Mutational analysis of a nanobody designed against FliT

The target was the flagellar protein FliT from a Desulfovibrionaceae bacterium.

Target sequence: MSANLTLLDRALILAQHELEAMRNGDVESAESHFHERTELMRQAADTLDEETSEDYRVKLIALQGYNQLIHEEGRELLEQIRSQLVSARSTIRGVKGYARARLLQ

Starting nanobody (VHH), numbered sequentially along the chain: QVQLVESGGGLVQAGGSLRLSCAASGNTNSNNVIGWYRQTPGSQRELVATILRTPRSSAGNTNYVDSVKGRFTISGDNAKNTVYLQMSSLKPEDTAVYYCNLLIIDIEEESISAYWGQGTQVTVSS

This is the structural model for those sequences.
């Protein structure tokens, strides 16, 4: 097994850890796993000789699959935060209006 | 130990359909990749389609090589521990032995294990 496949195996393990971290809302851990697997992927590319073996290819495709799943988790989290901010702004506007009305009494 | 059994191959006329099954026995973990490969005599095995399965992802993440996009669909049934390859609009060049491959991603052991089935013949006649 080539050194690139060993690096890809480690990257796959980290990608799963990253996905689980994102699913649990633990963005700090996800970022740490992302940085580590990104370095492993860079090292795999730097060892040259693109392997044409199907095992190498299937692992790269699986890593792409993890990237897609992680991206979707991040998008969903951002939408939840955006929705909470909209609600918070509406509440703040309501409180300001109420507080102002009380001052005129 | 994990064992993989392919089934559903056979003889079909061009334009026809077949559904291949890859049934796994034993513990496959909830993190795995199933790949369908095919091989003709004198050639290397080639990847056809993959499905990445993770906990809480019932639909899986799928990928296809260009020559089968739009004609083949890979799907899983977690309850039966089985993955399917639905093949439609079959062509004579799809004739091959089809194999399933399972990669088990074990984050606790920090290891990846690979398993192969014995293959099922698909023959597409003109």
């Amino acid at each position: 097994m080539s050194a690139n496949l060993t690096l890809l195996d480690r990257a796959l393990i980290l990608a799963q850890h990253e996905l689980e971290a994102m699913r649990n809302g633990d963005v700090e851990s996800a970022e740490s796993h992302f940085h580590e697997r990104t370095e492993l992927m860079r090292q795999a590319a730097d060892t040259l000789d693109e392997e044409t073996s199907e095992d190498y290819r299937v692992k790269l495709i699986a890593l792409q699959g993890y990237n897609q799943l992680i991206h979707e988790e991040g998008r969903e989290l951002l939408e939840q935060i955006r929705s909470q901010l909209v609600s918070a702004r509406s509440t703040i506007r309501g409180v300001k209006g109420y507080a102002r009305a009380r001052l005129l009494q | 130990q994990v064992q993989l059994v392919e089934s559903g191959g056979g003889l079909v006329q061009a334009g026809g359909s077949l559904r291949l099954s890859c049934a796994a026995s034993g513990n496959t973990n909830s993190n795995n990749v199933i790949g369908w490969y095919r091989q003709t005599p004198g050639s290397q095995r080639e990847l056809v389609a993959t499905i990445l399965r993770t906990p809480r992802s019932s639909a899986g993440n799928t990928n296809y090589v260009d020559s089968v996009k739009g004609r083949f669909t890979i799907s899983g049934d977690n309850a039966k521990n089985t993955v399917y390859l639905q093949m439609s609009s079959l062509k004579p060049e799809d004739t091959a032995v089809y194999y399933c491959n399972l990669l088990i991603i074990d984050i606790e052991e920090e290891s990846i294990s690979a398993y192969w089935g014995q293959g099922t013949q698909v023959t597409v006649s003109s």

All structures and binding outcomes described here are in silico predictions, not measurements.

Trial 1. With I107P in CDR3, the modelled complex seemed more tightly bound than with the starting design. The isoleucine had rested against target I13, Q16 and H17. Proline kept Q16 and H17, while binder I105 and I112 took up contact with I13. Because proline restricts the backbone, it may have held the loop in a shape suited to this helix. The variant became the incumbent, the best design so far.

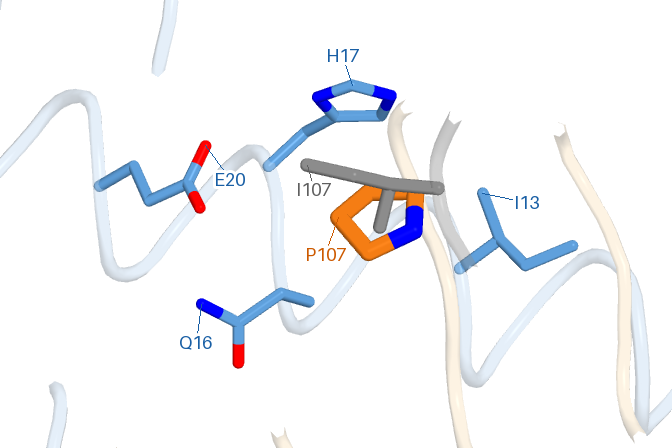
I107P beside target I13, Q16, H17 and E20, with the old side chain in gray, the new one in orange and target residues in blue. These views use one predicted model apiece and draw its polar contacts as dashes; only those that persist from model to model count as bonds in the text.

Trial 2. Following I105M in CDR3, the complex was predicted to be far less stable than the incumbent's. Methionine retained the isoleucine's contacts with target L12 and Y66 but not with I13, which also lost touch with binder I112. Binder L47 gained a contact with target R57. Hydrophobicity alone was evidently insufficient, and the branched, less flexible isoleucine probably fitted this patch better. The mutation was discarded.

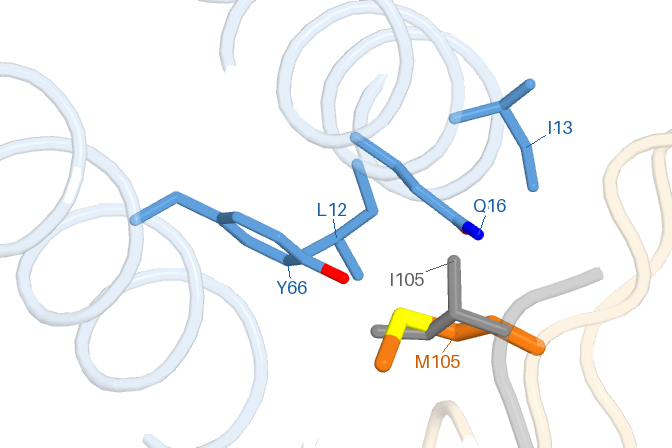
I105M with target L12, I13, Q16 and Y66.

Trial 3. According to the prediction, the P107R variant bound the target worse than the incumbent. Like proline, arginine lay against target Q16 and H17, and it added a hydrogen bond to Q16 involving the backbone. That the extra bond brought no net gain was consistent with proline contributing mainly through loop rigidity. P107 was retained.

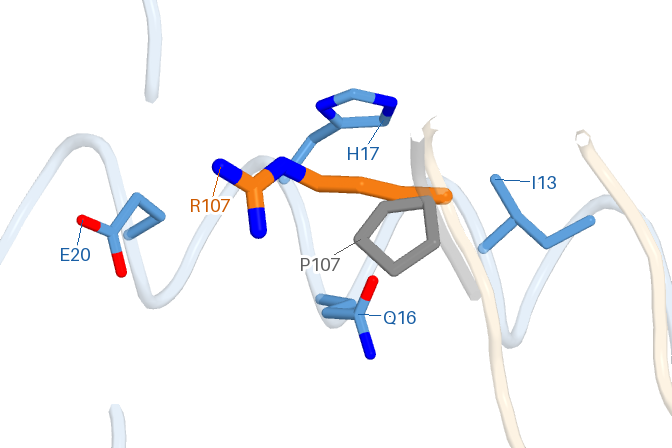
P107R with target I13, Q16, H17 and E20.

Trial 4. According to the structural model, R56N in CDR2 increased binding to the target. The arginine had placed its positive charge close to that of target R23, and neutral asparagine kept the contact without the likely repulsion. The framework also resettled. Binder R45 formed a salt bridge with target E54, binder W116 met the same residue, and binder Y37 exchanged E54 for target I61. Binder L47 lost its backbone hydrogen bond to E54 and its contact with target V58. R56N was carried forward with I107P as the new incumbent.

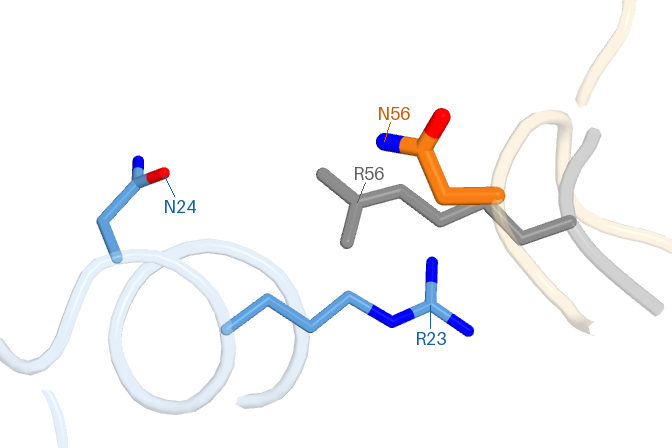
R56N with target R23 and N24.

Trial 5. P55A in CDR2 was evaluated for its effect on binding, and the predicted effect was neutral. The proline had no consistent target contact in the incumbent, whereas alanine made a backbone hydrogen bond to target R23. Elsewhere, gains such as a hydrogen bond from binder N61 to target Q68 came with losses, including the contacts of binder Y37 with target V58 and I61. These shifts may have cancelled out, and the incumbent was kept.

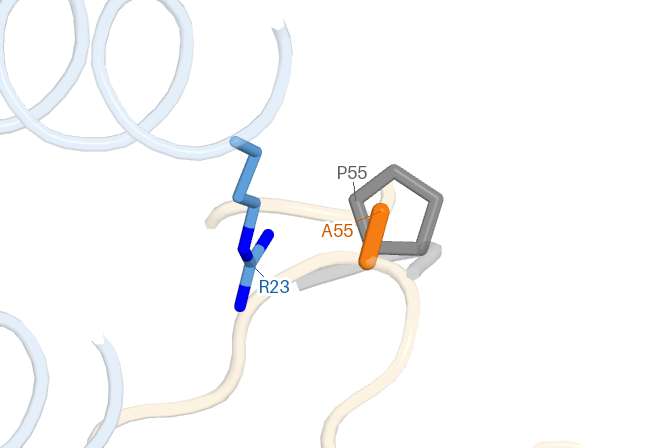
P55A with target R23.

Trial 6. With A114D in CDR3, the modelled complex seemed more loosely bound. Alanine had not regularly touched the target, but aspartate brought a negative charge near target D55. Binder Y37 moved from target V58 and I61 to E54, and binder V33 lost target A62. Repulsion between the aspartates plausibly outweighed new hydrogen bonds from the framework to target E54 and Q68. The mutation was not adopted.

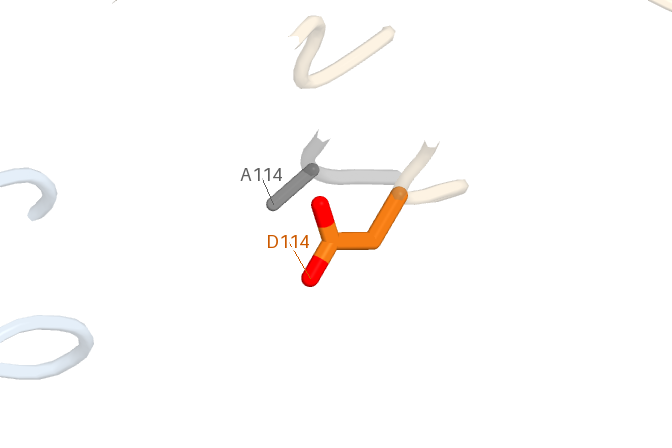
A114D, with no target residue close enough to be drawn.

Trial 7. Following V33A in CDR1, the complex was predicted to be about equally stable. Valine had sat against target A62, while the shorter alanine only grazed A62 and Y66. New interactions may have compensated: a backbone hydrogen bond between binder N32 and target Y66, a hydrogen bond between binder N63 and target Q68, and contact between binder E110 and target I13. The incumbent remained unchanged.

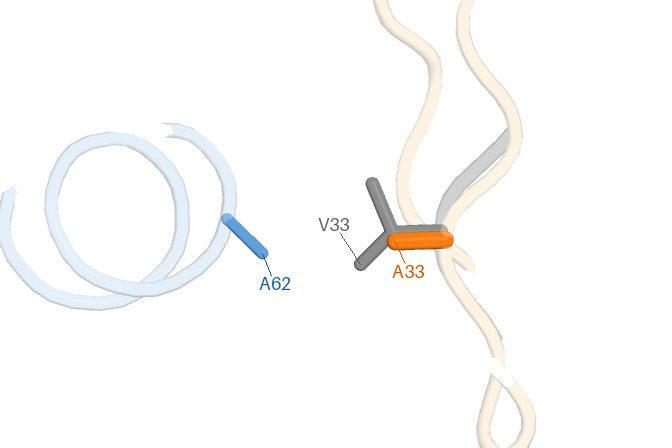
V33A with target A62.

Trial 8. The S113Y variant, altered in CDR3, was predicted to bind worse than the incumbent. Neither serine nor tyrosine made lasting contact with the target, so the aromatic ring added bulk without finding a partner. Binder W116 lost its contact with target E54, suggesting an indirect effect, but the contacts did not establish a cause. S113 was kept.

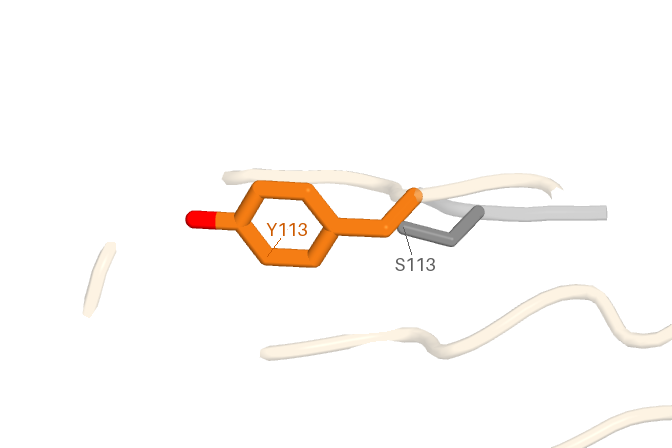
S113Y, with no target residue close enough to be drawn.

Trial 9. In the structural model, N31L in CDR1 decreased binding to the target. Asparagine had lain against target Q16 and formed a hydrogen bond with it. Leucine, similar in size but lacking the amide, made no persistent target contact. Binder I105 gained target I13, and binder W116 lost target E54. The result pointed to a preference for a polar partner opposite Q16, and N31 was retained.

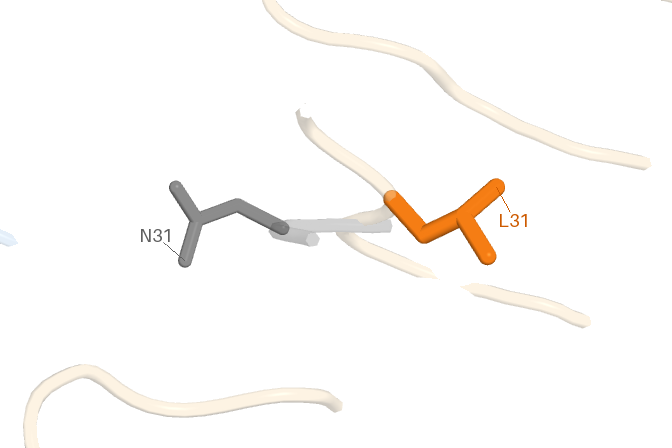
N31L, with the old binder laid onto the new pose and no target residue close enough to be drawn.

Trial 10. T54V in CDR2 was assessed, and its predicted effect on binding was unfavorable. Valine resembles threonine in shape but has a methyl group in place of the hydroxyl. It gave up the hydrogen bond to target R23 and leaned on target L69 instead, while binder P55 gained a backbone hydrogen bond to R23. These replacements apparently did not make up for the hydroxyl, and the mutation was dropped.

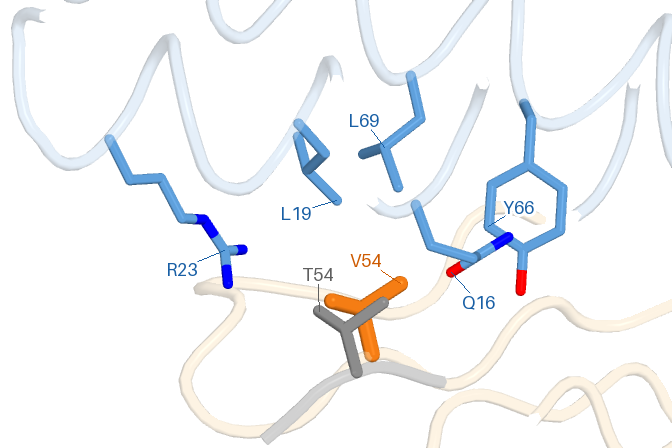
T54V with target Q16, L19, R23, Y66 and L69.

Trial 11. With N56G, the modelled complex seemed much more loosely bound. Asparagine had rested against target R23, which glycine scarcely reached. The hydrogen bond from binder T54 to R23 and the salt bridge from binder R45 to target E54 both disappeared, although backbone hydrogen bonds from binder P55 and L47 reached those respective target residues. Removing the original positive charge was thus not enough. The position seemed to need a side chain as well, perhaps because glycine left CDR2 too flexible. N56 stayed.

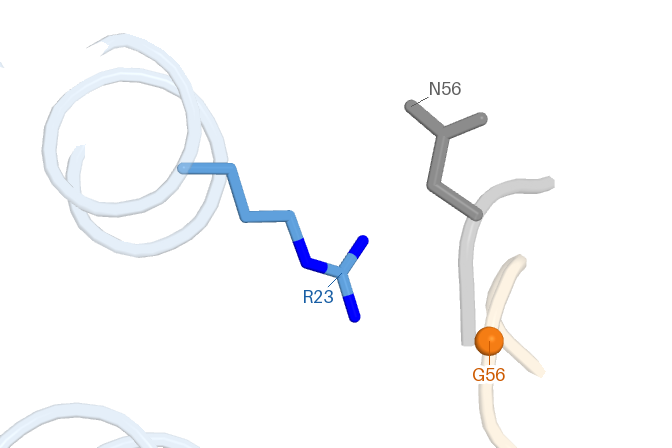
N56G with target R23.

Trial 12. Following I105T, the complex was predicted to be less stable. Threonine gave up the isoleucine's contacts with target L12 and Y66, instead touching and hydrogen bonding to target Q16, which binder P107 no longer contacted. Threonine is also branched, but smaller and polar, so together with I105M this suggested that shape and hydrophobicity both mattered. The incumbent was retained.

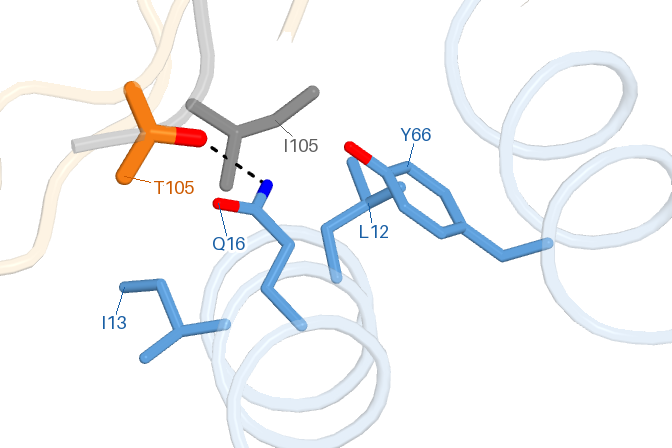
I105T with target L12, I13, Q16 and Y66.

Trial 13. According to the prediction, the S111I variant in CDR3 bound far worse than the incumbent. Serine had only brushed target L5, in a loop near the N terminus, and helical I13. The variant could not be placed reliably on the target, so its contacts were unknown. A bulky branched residue may have crowded the site or disturbed the CDR3 conformation. It was not taken forward.

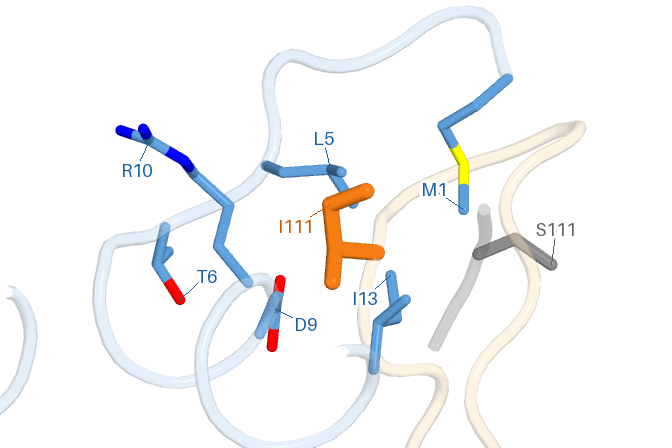
S111I, with the variant laid onto the earlier design's pose, beside target M1, L5, T6, D9, R10 and I13.

Trial 14. According to the structural model, I105E decreased binding. Glutamate touched target I13 but lost L12 and Y66. Binder T54 also lost its hydrogen bond to target R23, and binder P107 lost target Q16. Hydrogen bonds appeared between binder N31 and target E20 and, through the backbone, between binder I112 and target D9, yet these did not offset the losses. A carboxylate was probably ill suited to this nonpolar patch, and I105 was kept.

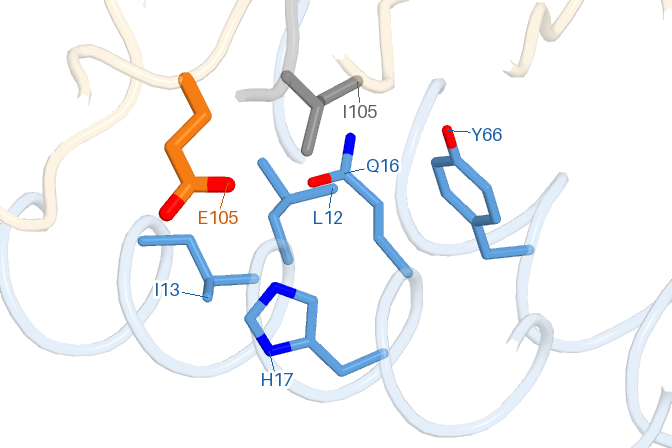
I105E with target L12, I13, Q16, H17 and Y66.

Trial 15. L103F in CDR3 was evaluated for its effect on binding, and the prediction was strongly unfavorable. Leucine had lain against target K59, whose long aliphatic stem can offer a nonpolar surface. No dependable binding arrangement emerged with phenylalanine. The larger, rigid ring may not have fitted, although there were no contacts with which to confirm this. The mutation was discarded.

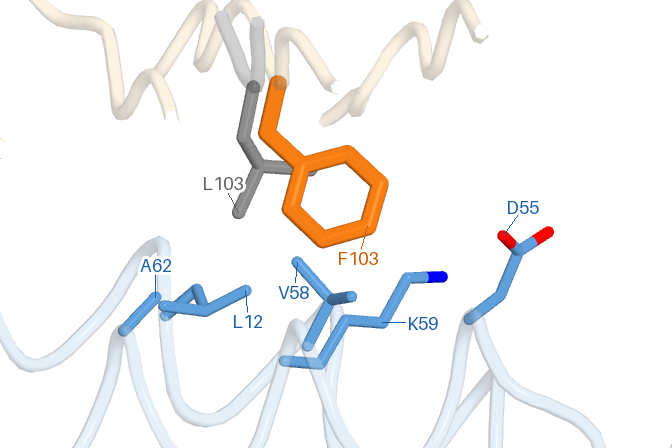
L103F with target L12, D55, V58, K59 and A62.

Trial 16. With L103D, the modelled complex seemed far more loosely bound. Although aspartate could in principle pair with target K59, it made no sustained target contact. The framework shifted too: binder Y37 and L47 lost target I61 and binder R45 lost its salt bridge to target E54, while L47 gained target E54 and V58. With L103F, this implied a need for a nonpolar side chain of moderate size. L103 was retained.

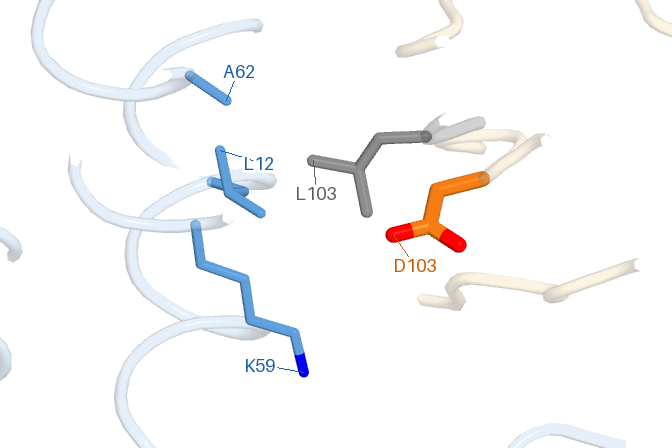
L103D with target L12, K59 and A62.

Trial 17. Following S111V, the complex was predicted to be much less stable. Serine's light contact with target L5 and I13 gave way to a variant whose position on the target was uncertain. Valine is smaller than isoleucine, but both are nonpolar and branch next to the backbone. Serine's small size, hydroxyl or backbone preferences may therefore have supported the loop, though the trials could not separate these explanations. S111 was kept.

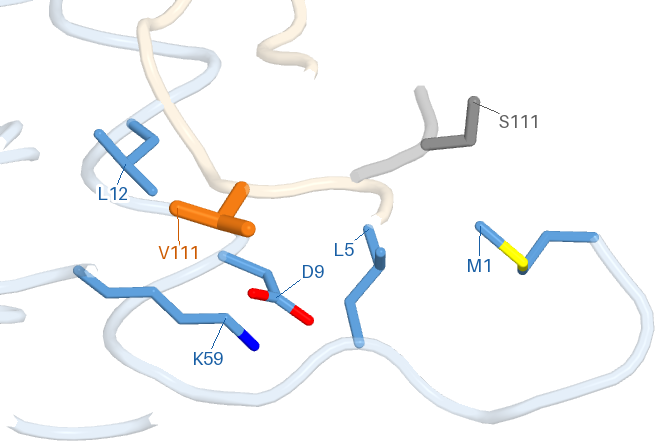
S111V, with the variant laid onto the earlier design's pose, beside target M1, L5, D9, L12 and K59.

Trial 18. The L52I variant in CDR2 was predicted to bind about as well as the incumbent. Leucine had contacted target Y66 and L69. Isoleucine kept Y66 and exchanged L69 for G65, while binder L103 gained target V58. This surface appeared to accept either aliphatic isomer, and the incumbent stood.

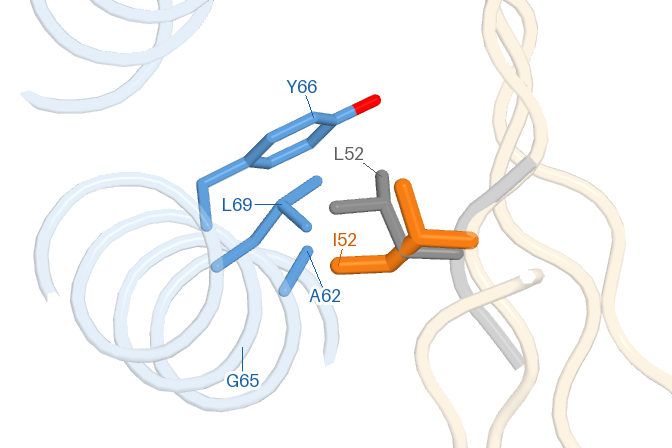
L52I with target A62, G65, Y66 and L69.

Trial 19. In the structural model, I112Y in CDR3 greatly decreased binding. Isoleucine had nestled against target D9, L12 and I13 on one helical face. With tyrosine, the model did not settle on a credible complex. The large aromatic side chain was plausibly too bulky for that site, and the mutation was not adopted.

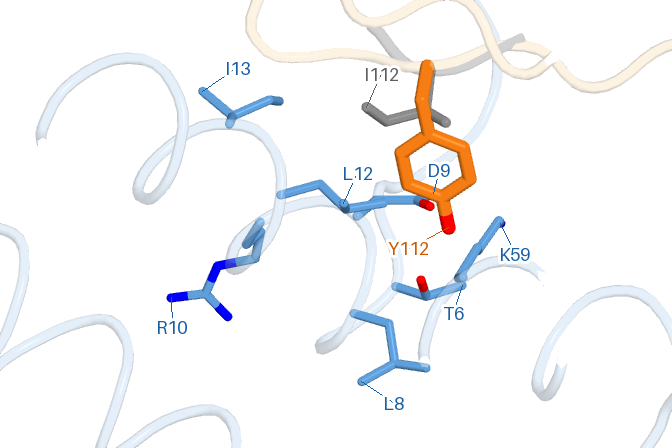
I112Y, with the variant laid onto the earlier design's pose, beside target T6, L8, D9, R10, L12, I13 and K59.

The best design overall carried I107P and R56N. It was predicted to bind far better than the starting nanobody, with moderate confidence in the modelled interface.

Final sequence: QVQLVESGGGLVQAGGSLRLSCAASGNTNSNNVIGWYRQTPGSQRELVATILRTPNSSAGNTNYVDSVKGRFTISGDNAKNTVYLQMSSLKPEDTAVYYCNLLIIDPEEESISAYWGQGTQVTVSS

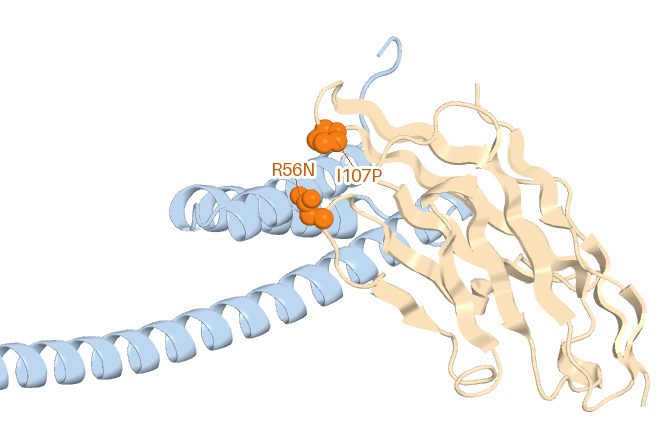
The whole final complex, with the target in pale blue, the binder in pale orange and the side chains that differ from the start as orange spheres.

The predictions favored aliphatic CDR3 side chains of closely matched size against the target's helices: L103 at target K59, I105 at target L12 and Y66, and I112 at target D9, L12 and I13. Proline was preferred at binder position 107, facing target Q16 and H17, and serine at position 111. At binder position 52, either leucine or isoleucine served against target Y66, and positions 33 and 55 tolerated alanine.

The target's polar residues were best met by neutral polar side chains, with binder N31 hydrogen bonding to target Q16, binder T54 hydrogen bonding to target R23, and binder N56 resting against R23. The framework completed the modelled interface through binder Y37, R45, L47 and W116 around target E54, V58 and I61, including the salt bridge from R45 to E54, although these positions were not mutated.

The predictions disfavored like charges near target R23 or D55, glycine at binder position 56, and nonpolar replacements for binder N31, T54 or S111. They also argued against aromatic residues at binder positions 103, 112 and 113, acidic residues at 103 and 105, and even methionine or threonine in place of I105.